# A helical minibinder on ribonuclease HI

The target is ribonuclease HI from Bacillota, an enzyme that cleaves the RNA strand of RNA–DNA hybrids. Its binding site here spans a pair of strands joined by a tight turn, a neighboring loop and part of the C-terminal helix. The binder is a helical miniprotein of 69 residues. All structures are computed rather than measured, and every verdict on binding is a prediction drawn from a model of the interface.

Target sequence: MYSNWIGWFALILNVITIYADGGCRGNQNETNIGGWGAVLQYKGYQKELFEGVKNTTNNQMELTACIKALEAINTTDIPIEIYADSAYVVNGMNSWVAGWKKKGWRKGDGKKPENLDLWKRLDQLVLMQDSCKFLKVRGHSGDTYNELADQLANQAMDELVA

Starting binder sequence: STAEQFREFVADIRRGIELFGDEPGQPLLQAFIRYGAENPGKTIEELKAAFDVMNQEHNPEMREEHKRQ

Structure prediction before any mutation:
């Protein structure tokens, strides 16, 4: 196989790729809207998910995008790579959740983490999978599908207020 | 061969539809199979690119974001 196919081989590997994004409009704790978007890919096939949600936060929408994407997966034996544009989600899944679980779902100060029910659900979904990795997308690279996930979240919010 | 590569790609798409529980993808796949039969001179790369376009058009609401803002 000739070498300039290497980047495209990631699209033909036996891997499920997920791009997830979420956000809110109106950054106050009052009546606001949010939305999340997810792009699911397997060997050239793509499914797009999105939903608008009233009275939510950026972090809740970022978590929800990952949760809803994983809920759509009908298998446990194909490796999953999730590209989240959220340090909150990536750091949580790669570091914080393990520590919280060791302490009975408590932070270092003894208090429950914010968004605990969403964290528990996401953790449950990940534990059901043979392999599921969370990766931080940085800057410009890989932007097409992260941009699409962002566009889906925006479309969801537009439709919610339409 | 192109024919073998096309069949493998169709199988991959069918599997993706199953993996994501995406029933609306079935008529899309059938339309793509028909496209391949109607365009025997296309390379596999051209056929895959055509599928990407067809897949995007199958979800038109997502591509018309903000036109109503």
């Amino acid at each position: 196989m000739y070498s300039n196919w290497i980047g495209w081989f990631a699209l033909i590997l036996n891997v499920i790729t997920i791009y997830a994004d979420g956000g809110c409009r109106g950054n106050q704790n009052e009546t606001n809207i949010g939305g999340w978007g997810a792009v699911l890919q397997y060997k050239g096939y793509q499914k797009e998910l999105f939903e608008g949600v009233k009275n939510t936060t950026n972090n809740q929408m970022e978590l929800t995008a990952c949760i809803k994407a994983l809920e759509a997966i009908n298998t446990t034996d194909i490796p999953i790579e999730i590209y989240a544009d959220s340090a909150y989600v990536v750091n949580g899944m790669n570091s914080w959740v393990a520590g919280w679980k060791k302490k009975g779902w408590r932070k270092g100060d003894g208090k429950k983490p914010e968004n605990l029910d969403l964290w528990k659900r996401l953790d449950q979904l990940v534990l059901m999978q043979d392999s599921c990795k969370f990766l931080k997308v940085r800057g410009h690279s890989g932007d097409t599908y992260n941009e699409l996930a962002d566009q889906l979240a925006n479309q969801a919010m537009d439709e919610l207020v339409a | 061969s192109t024919a073998e590569q096309f069949r493998e790609f169709v199988a991959d798409i069918r599997r993706g539809i199953e993996l994501f529980g995406d029933e609306p993808g079935q008529p899309l796949l059938q339309a793509f199979i028909r496209y391949g039969a109607e365009n025997p001179g296309k390379t596999i790369e051209e056929l895959k690119a055509a599928f990407d376009v067809m897949n995007q058009e199958h979800n038109p609401e997502m591509r018309e974001e903000h036109k109503r803002q």

At the outset, the binder's helix 1 lies against the target's turn, from Y42 to Y45, and reaches the loop around target N74. Helix 3 runs past target Q46, E48 and F50. Each mutant is built on the running best, initially the starting design, and compared with it. All edits are in the binder.

## Helix 1 and the target's turn

The I13Y edit is predicted to destabilize the complex. Binder I13, in helix 1, packs against target G44 and Y45, and tyrosine keeps both partners. However, the pose shifts, and helix 3 suffers: binder F51 leaves target Y45, and binder N55 loses its hydrogen bond to the backbone of target Q46. The larger ring probably fits only by displacing the binder, so an edit can preserve its own contacts while costing others.

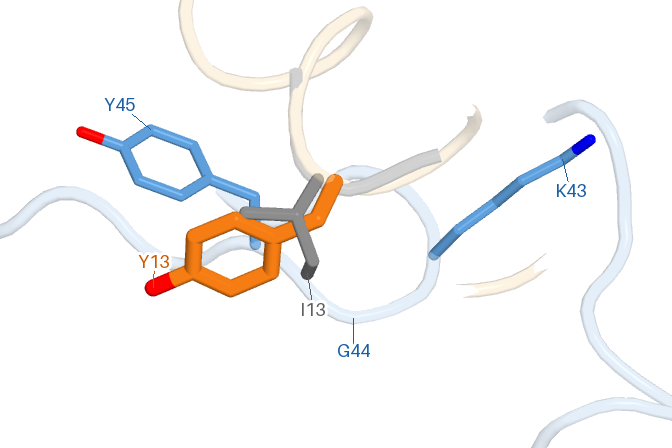
The I13Y edit beside target K43, G44 and Y45, with the old side chain gray, the new one orange and target residues blue. Here and below, any dashes link polar atoms that lie close in one sampled model; the text follows the consensus of the predictions, so the two can differ.

D12E/F20Y/D22E is computed to be strongly unfavorable, and no reliable pose emerges. In the running best, binder D12 forms a salt bridge with target K43, while D22, in the loop after helix 1, hydrogen-bonds to target Y45 and rests against K47. Between them, binder F20 nestles among target I16, L40, Q41, Y42, Y45, K47 and I73, its backbone hydrogen-bonded to K47. Glutamate preserves each charge but lengthens its reach, and tyrosine brings a hydroxyl into a largely nonpolar pocket. Any of these conservative edits could spoil a close fit.

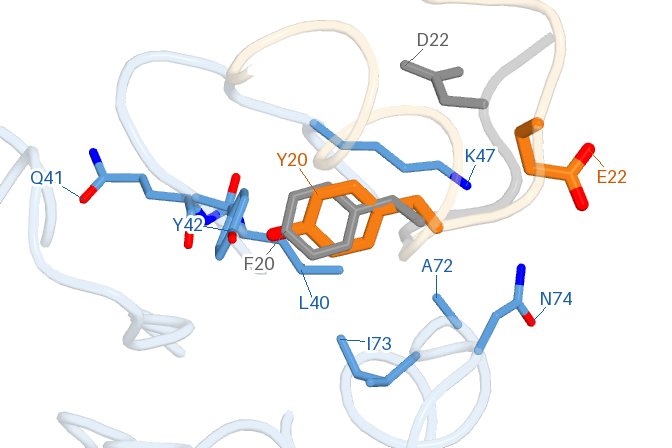
F20Y and D22E laid onto the earlier pose, near target L40, Y42, K47 and I73.

A large destabilization is also predicted for F20Y/D22I/E45M, whose placement on the target is uncertain. Binder E45, in helix 3, has no lasting target contact to lose. Isoleucine at 22 cannot make aspartate's hydrogen bond to target Y45, and the pocket again faces an added hydroxyl. F20Y is a natural suspect, but both mutants carrying it also alter D22, so the effects cannot be separated.

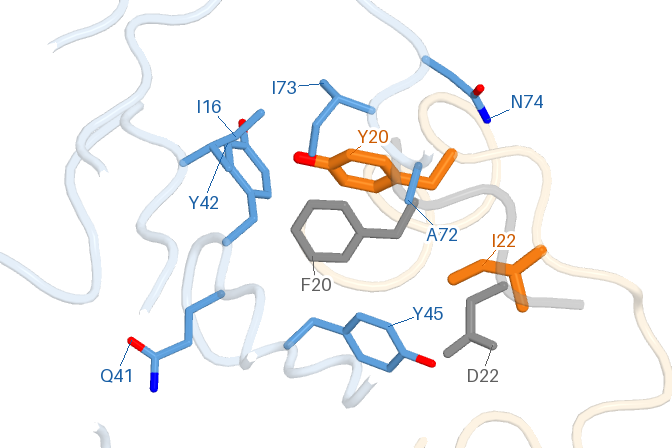
F20Y and D22I superimposed on the earlier pose, with target I16, Y42, Y45 and I73.

E18R leaves predicted stability essentially unchanged. Binder residue 18, near the end of helix 1, hydrogen-bonds to target N74 through its backbone, and arginine does so just as glutamate does. That likely explains why even a charge reversal passes unnoticed. The starting design remains the running best.

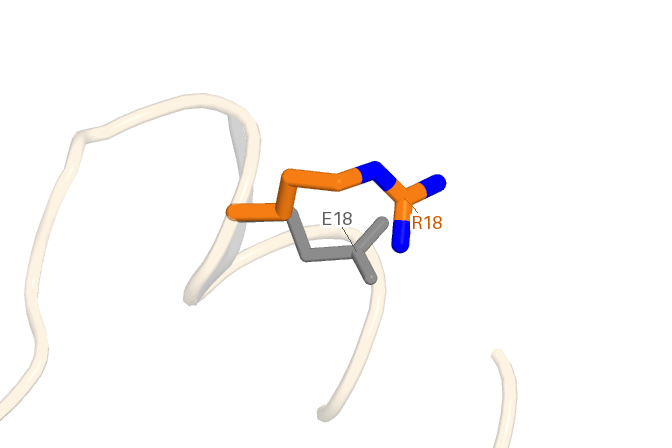
The E18R edit, with no target residue close enough to be drawn.

## Where helices 1 and 3 flank the strands

K48R/D52A/K67A is predicted to stabilize the complex and becomes the running best. All of these positions lie in helix 3, at the margins of the interface. Binder K48 grazes target I12, whereas arginine grazes L11. Alanine at 52 gives up aspartate's faint contact with target G44, and alanine at 67 just reaches target E159, where lysine has no steady partner. Binder I13 also slips off target G44.

These small changes do not explain the gain. Alanine favors helices, and removing an aspartate near the target may lower the cost of shedding water, but no edit is tested alone.

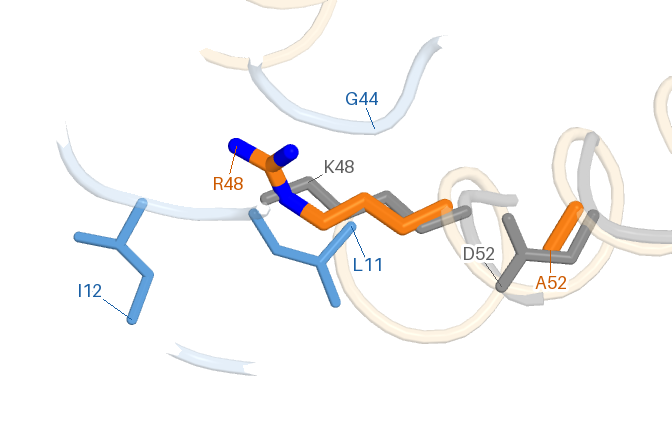
K48R and D52A, shown with target L11, I12 and G44.

For I17W/L19V/N59K, the computed effect is strongly unfavorable, with no dependable pose. In the running best, binder I17 packs on target Y45. Binder L19 lies against target Y42, T75 and I78 and shares a backbone-to-backbone hydrogen bond with N74, while binder N59, in helix 3, rests on target E48. Tryptophan may crowd the tyrosine, and valine may be too short to fill leucine's place. Lysine could in principle pair with E48, but any such benefit fails to rescue the combination.

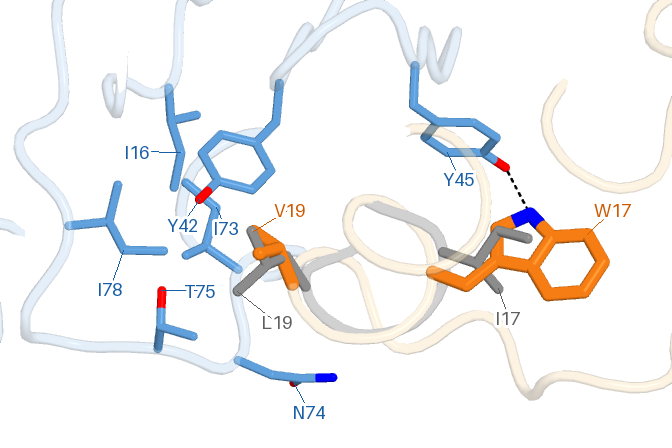
L19V and I17W among target Y42, Y45, N74, T75 and I78.

The E18Q mutant is computed to be neutral. Glutamine removes the charge and retains the backbone hydrogen bond to target N74, further suggesting that the target engages the main chain here.

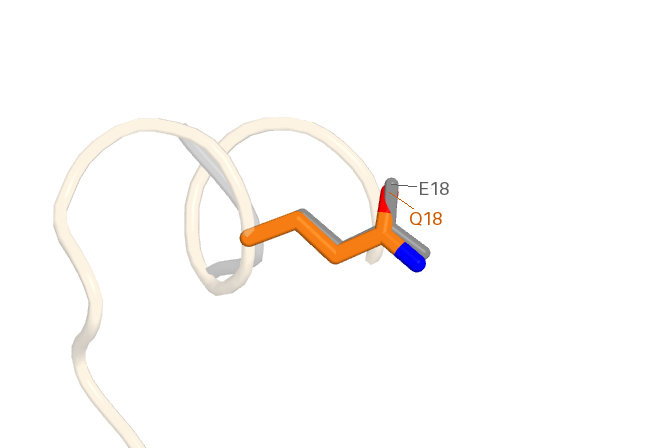
The E18Q edit, with no target residue within drawing range.

F9A/F20Q/L28M is predicted to destabilize the complex severely, and the binder finds no convincing position. Beforehand, binder F9 in helix 1 only brushes target K43 and G44, and binder L28 in helix 2 only brushes Y45. F20 is much more deeply engaged, so exchanging its ring for a polar amide is the likeliest cause. Losing F9 could also weaken the binder's own fold.

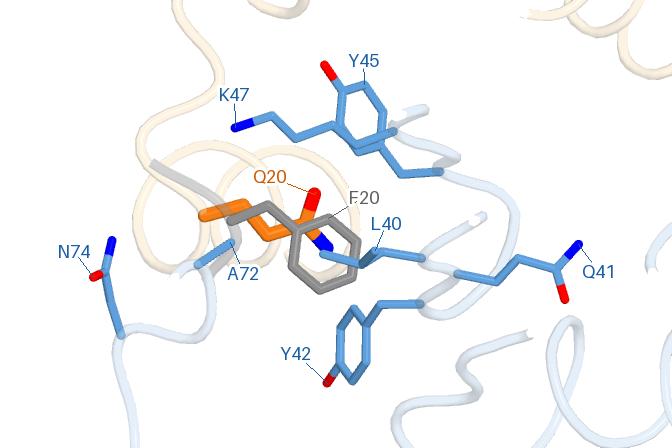
F20Q placed on the earlier pose, surrounded by target L40, Q41, Y42, Y45 and K47.

With A67P, predicted stability hardly moves. Proline drops alanine's slight contact with target E159. Although proline usually disrupts a helix, this one sits almost at the binder's C terminus, where little remains to disturb. Alanine is retained.

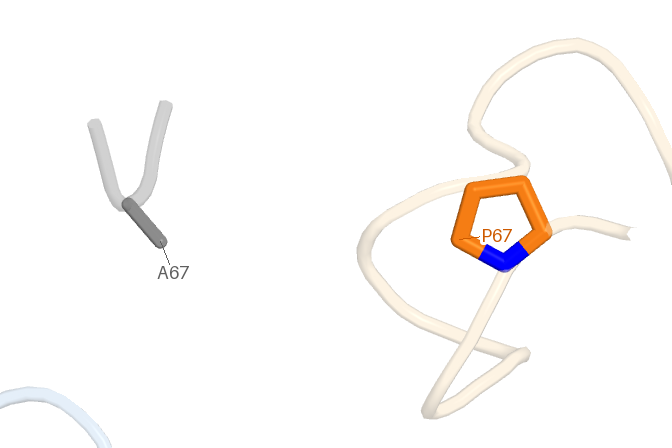
The A67P edit with the old binder laid onto the new pose and no target residue near enough to show.

G16I/I17V/N55I is computed to be highly unfavorable and yields no trustworthy pose. Binder G16, in helix 1, lightly touches target Y42 and Y45, and there may be no room there for a branched side chain. Valine at 17 offers less surface to target Y45 than isoleucine. In helix 3, isoleucine at 55 cannot replace asparagine's hydrogen bond to the backbone of target Q46. Crowding, reduced packing and a lost polar partner are all plausible causes.

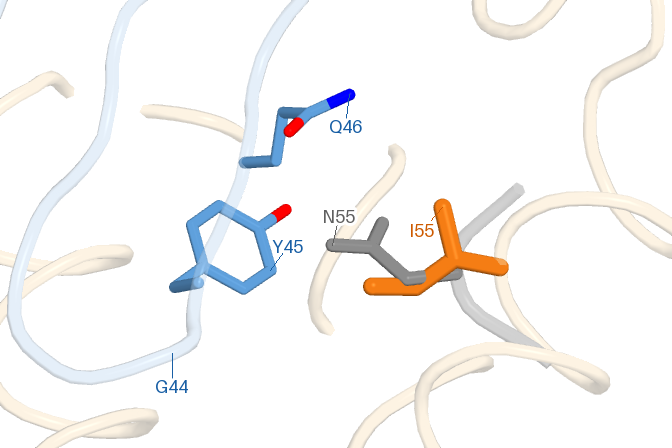
N55I overlaid on the earlier pose, next to target G44, Y45 and Q46.

## Along helix 3

P60A is computed to be favorable and joins K48R/D52A/K67A in the running best. Neither proline nor alanine at 60 makes steady contact with the target, yet hydrogen bonds appear on both sides of it. Binder N59 bonds to the backbone of target Q46, the backbone of binder R63 to target Q155, and binder H66 to target E159.

Because this edit stands alone, the gain can be assigned to it. Proline lacks the amide hydrogen that a regular helix needs, so alanine probably lets helix 3 settle more closely along the target. Unlike position 67, position 60 has a stretch of contacting helix beyond it.

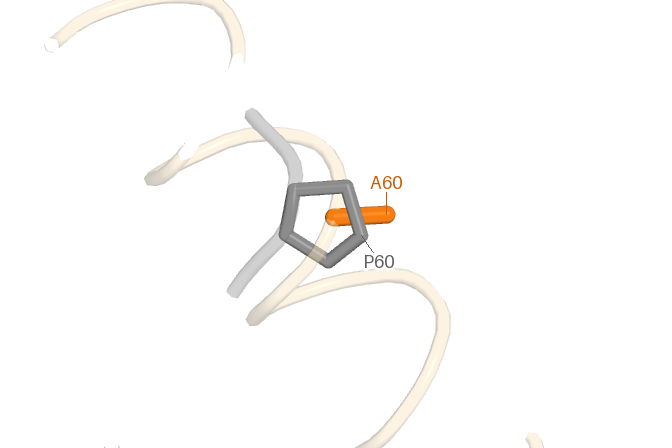
The P60A edit, with no target residue close enough to appear.

R48I is predicted neither to stabilize nor to destabilize the complex. Isoleucine packs on target L11, which arginine only skims, and binder I13 regains target G44. The added nonpolar contact seems too peripheral to matter, and arginine stays.

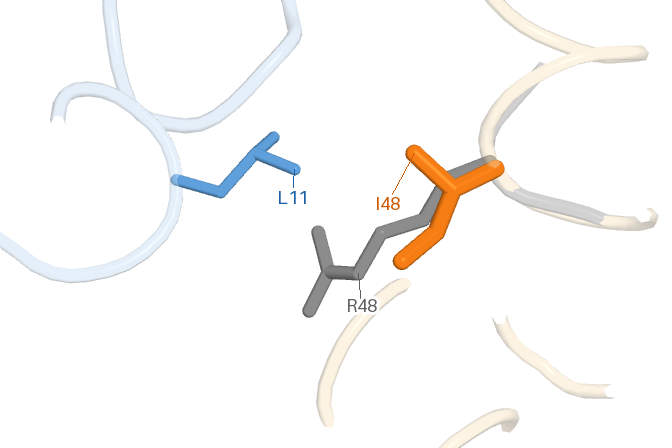
The R48I edit beside target L11.

Little computed change follows from T2V/R48K/V53I. Binder positions 2, in helix 1, and 53, in helix 3, have no steady target contact before or after, and lysine at 48 loses arginine's light touch on target L11. Binder I13 recovers target G44, while binder R63 stops packing on target E48. Since restoring lysine here carries no evident cost, arginine is unlikely to account by itself for the earlier gain from K48R/D52A/K67A.

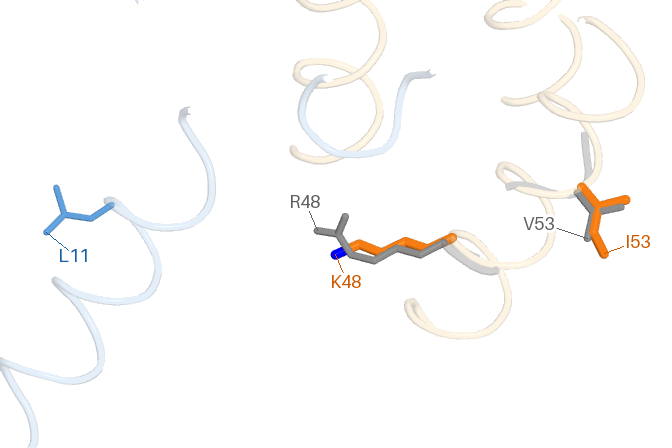
R48K and V53I, shown with target L11.

## The target's N74 loop and C-terminal helix

E18A is computed to be neither favorable nor unfavorable. Even alanine keeps the backbone hydrogen bond to target N74, as expected if the side chain contributes little. Elsewhere, binder R15 gains a hydrogen bond to target Y42, and binder R63 loses its packing on target E48.

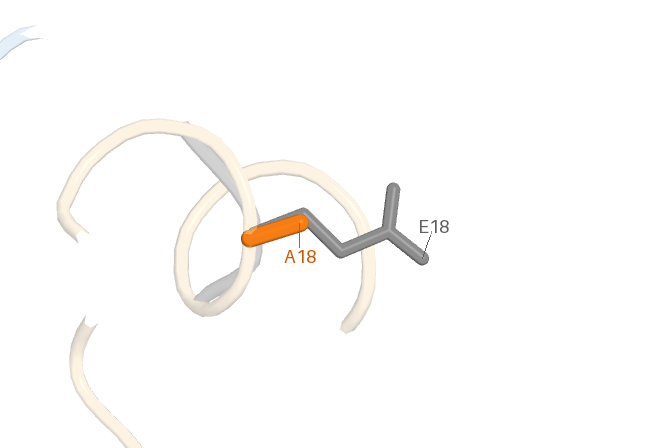
The E18A edit, with no target residue near enough to be included.

D12L/E18D/R63H is predicted to destabilize the complex sharply, leaving its pose unresolved. Leucine at 12 cannot form the salt bridge with target K43. In the running best, binder R63 forms another with target E48 and packs on F50, L152 and Q155, tying helix 3 to both a strand and the C-terminal helix. Histidine is shorter and mostly uncharged. Given the tolerance of position 18, losing these charge pairs is the more likely explanation, although aspartate there is never tested alone.

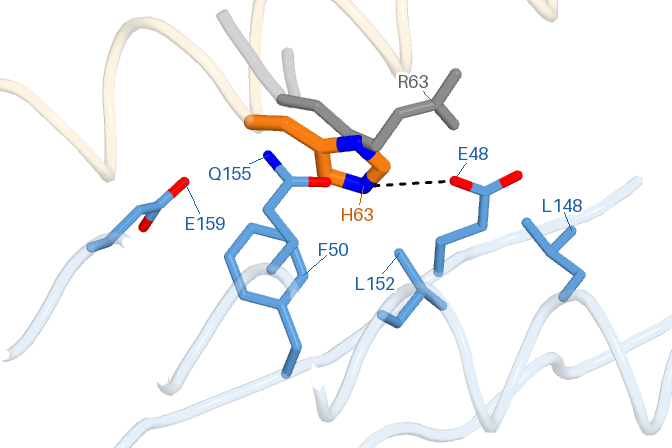
The R63H edit among target E48, F50, L148, L152, Q155 and E159.

L19M has no appreciable effect on predicted stability and is not adopted. Methionine keeps leucine's packing on target I16, Y42 and T75 and the backbone hydrogen bond with N74, losing only I78. A flexible nonpolar chain of similar size apparently serves about as well.

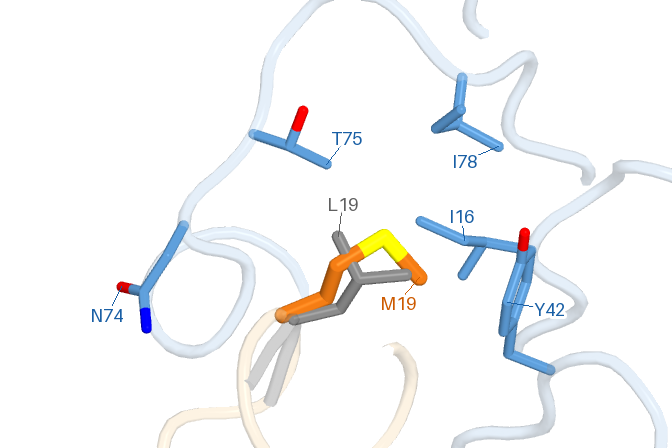
The L19M edit with target I16, Y42, N74, T75 and I78.

## The interface as a whole

The best design carries K48R/D52A/P60A/K67A, all in helix 3. Its complex is predicted to be far more stable than the starting one, and its interface is modeled with confidence.

Final binder sequence: STAEQFREFVADIRRGIELFGDEPGQPLLQAFIRYGAENPGKTIEELRAAFAVMNQEHNAEMREEHARQ

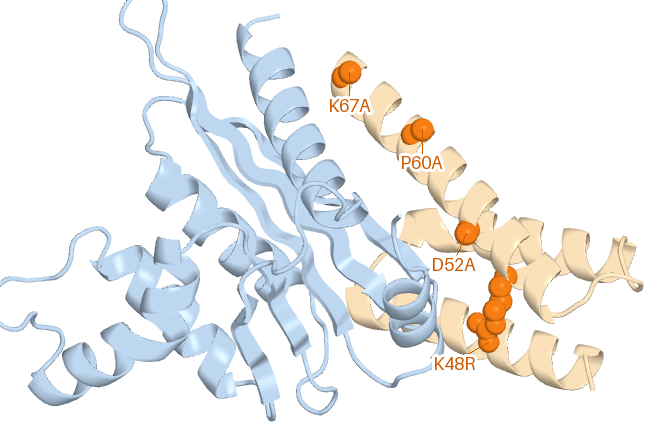
The whole final complex, with the target pale blue, the binder pale orange and side chains that differ from the start as orange spheres.

The predictions favor a nonpolar center, with binder F20 in the pocket lined by target I16, L40, Y42 and I73, and leucine or methionine at 19 beside it. Binder I13, I17 and F51 cover target Y45. Around this center, the favored design pairs binder D12 with target K43, D22 with target Y45, and R63 with target E48. A proline-free helix 3 presents binder N55 and N59 to the backbone of target Q46, and H66 to target E159. Binder positions 18 and 48 accept varied side chains.

The clearest things to avoid are tyrosine at 13 and proline at 60. The predictions also argue against polar groups at 20, bulk at 16, resizing I17, shortening L19 and disturbing the salt bridges or the hydrogen bonds of D22 and N55, though those cautions rest on combined edits.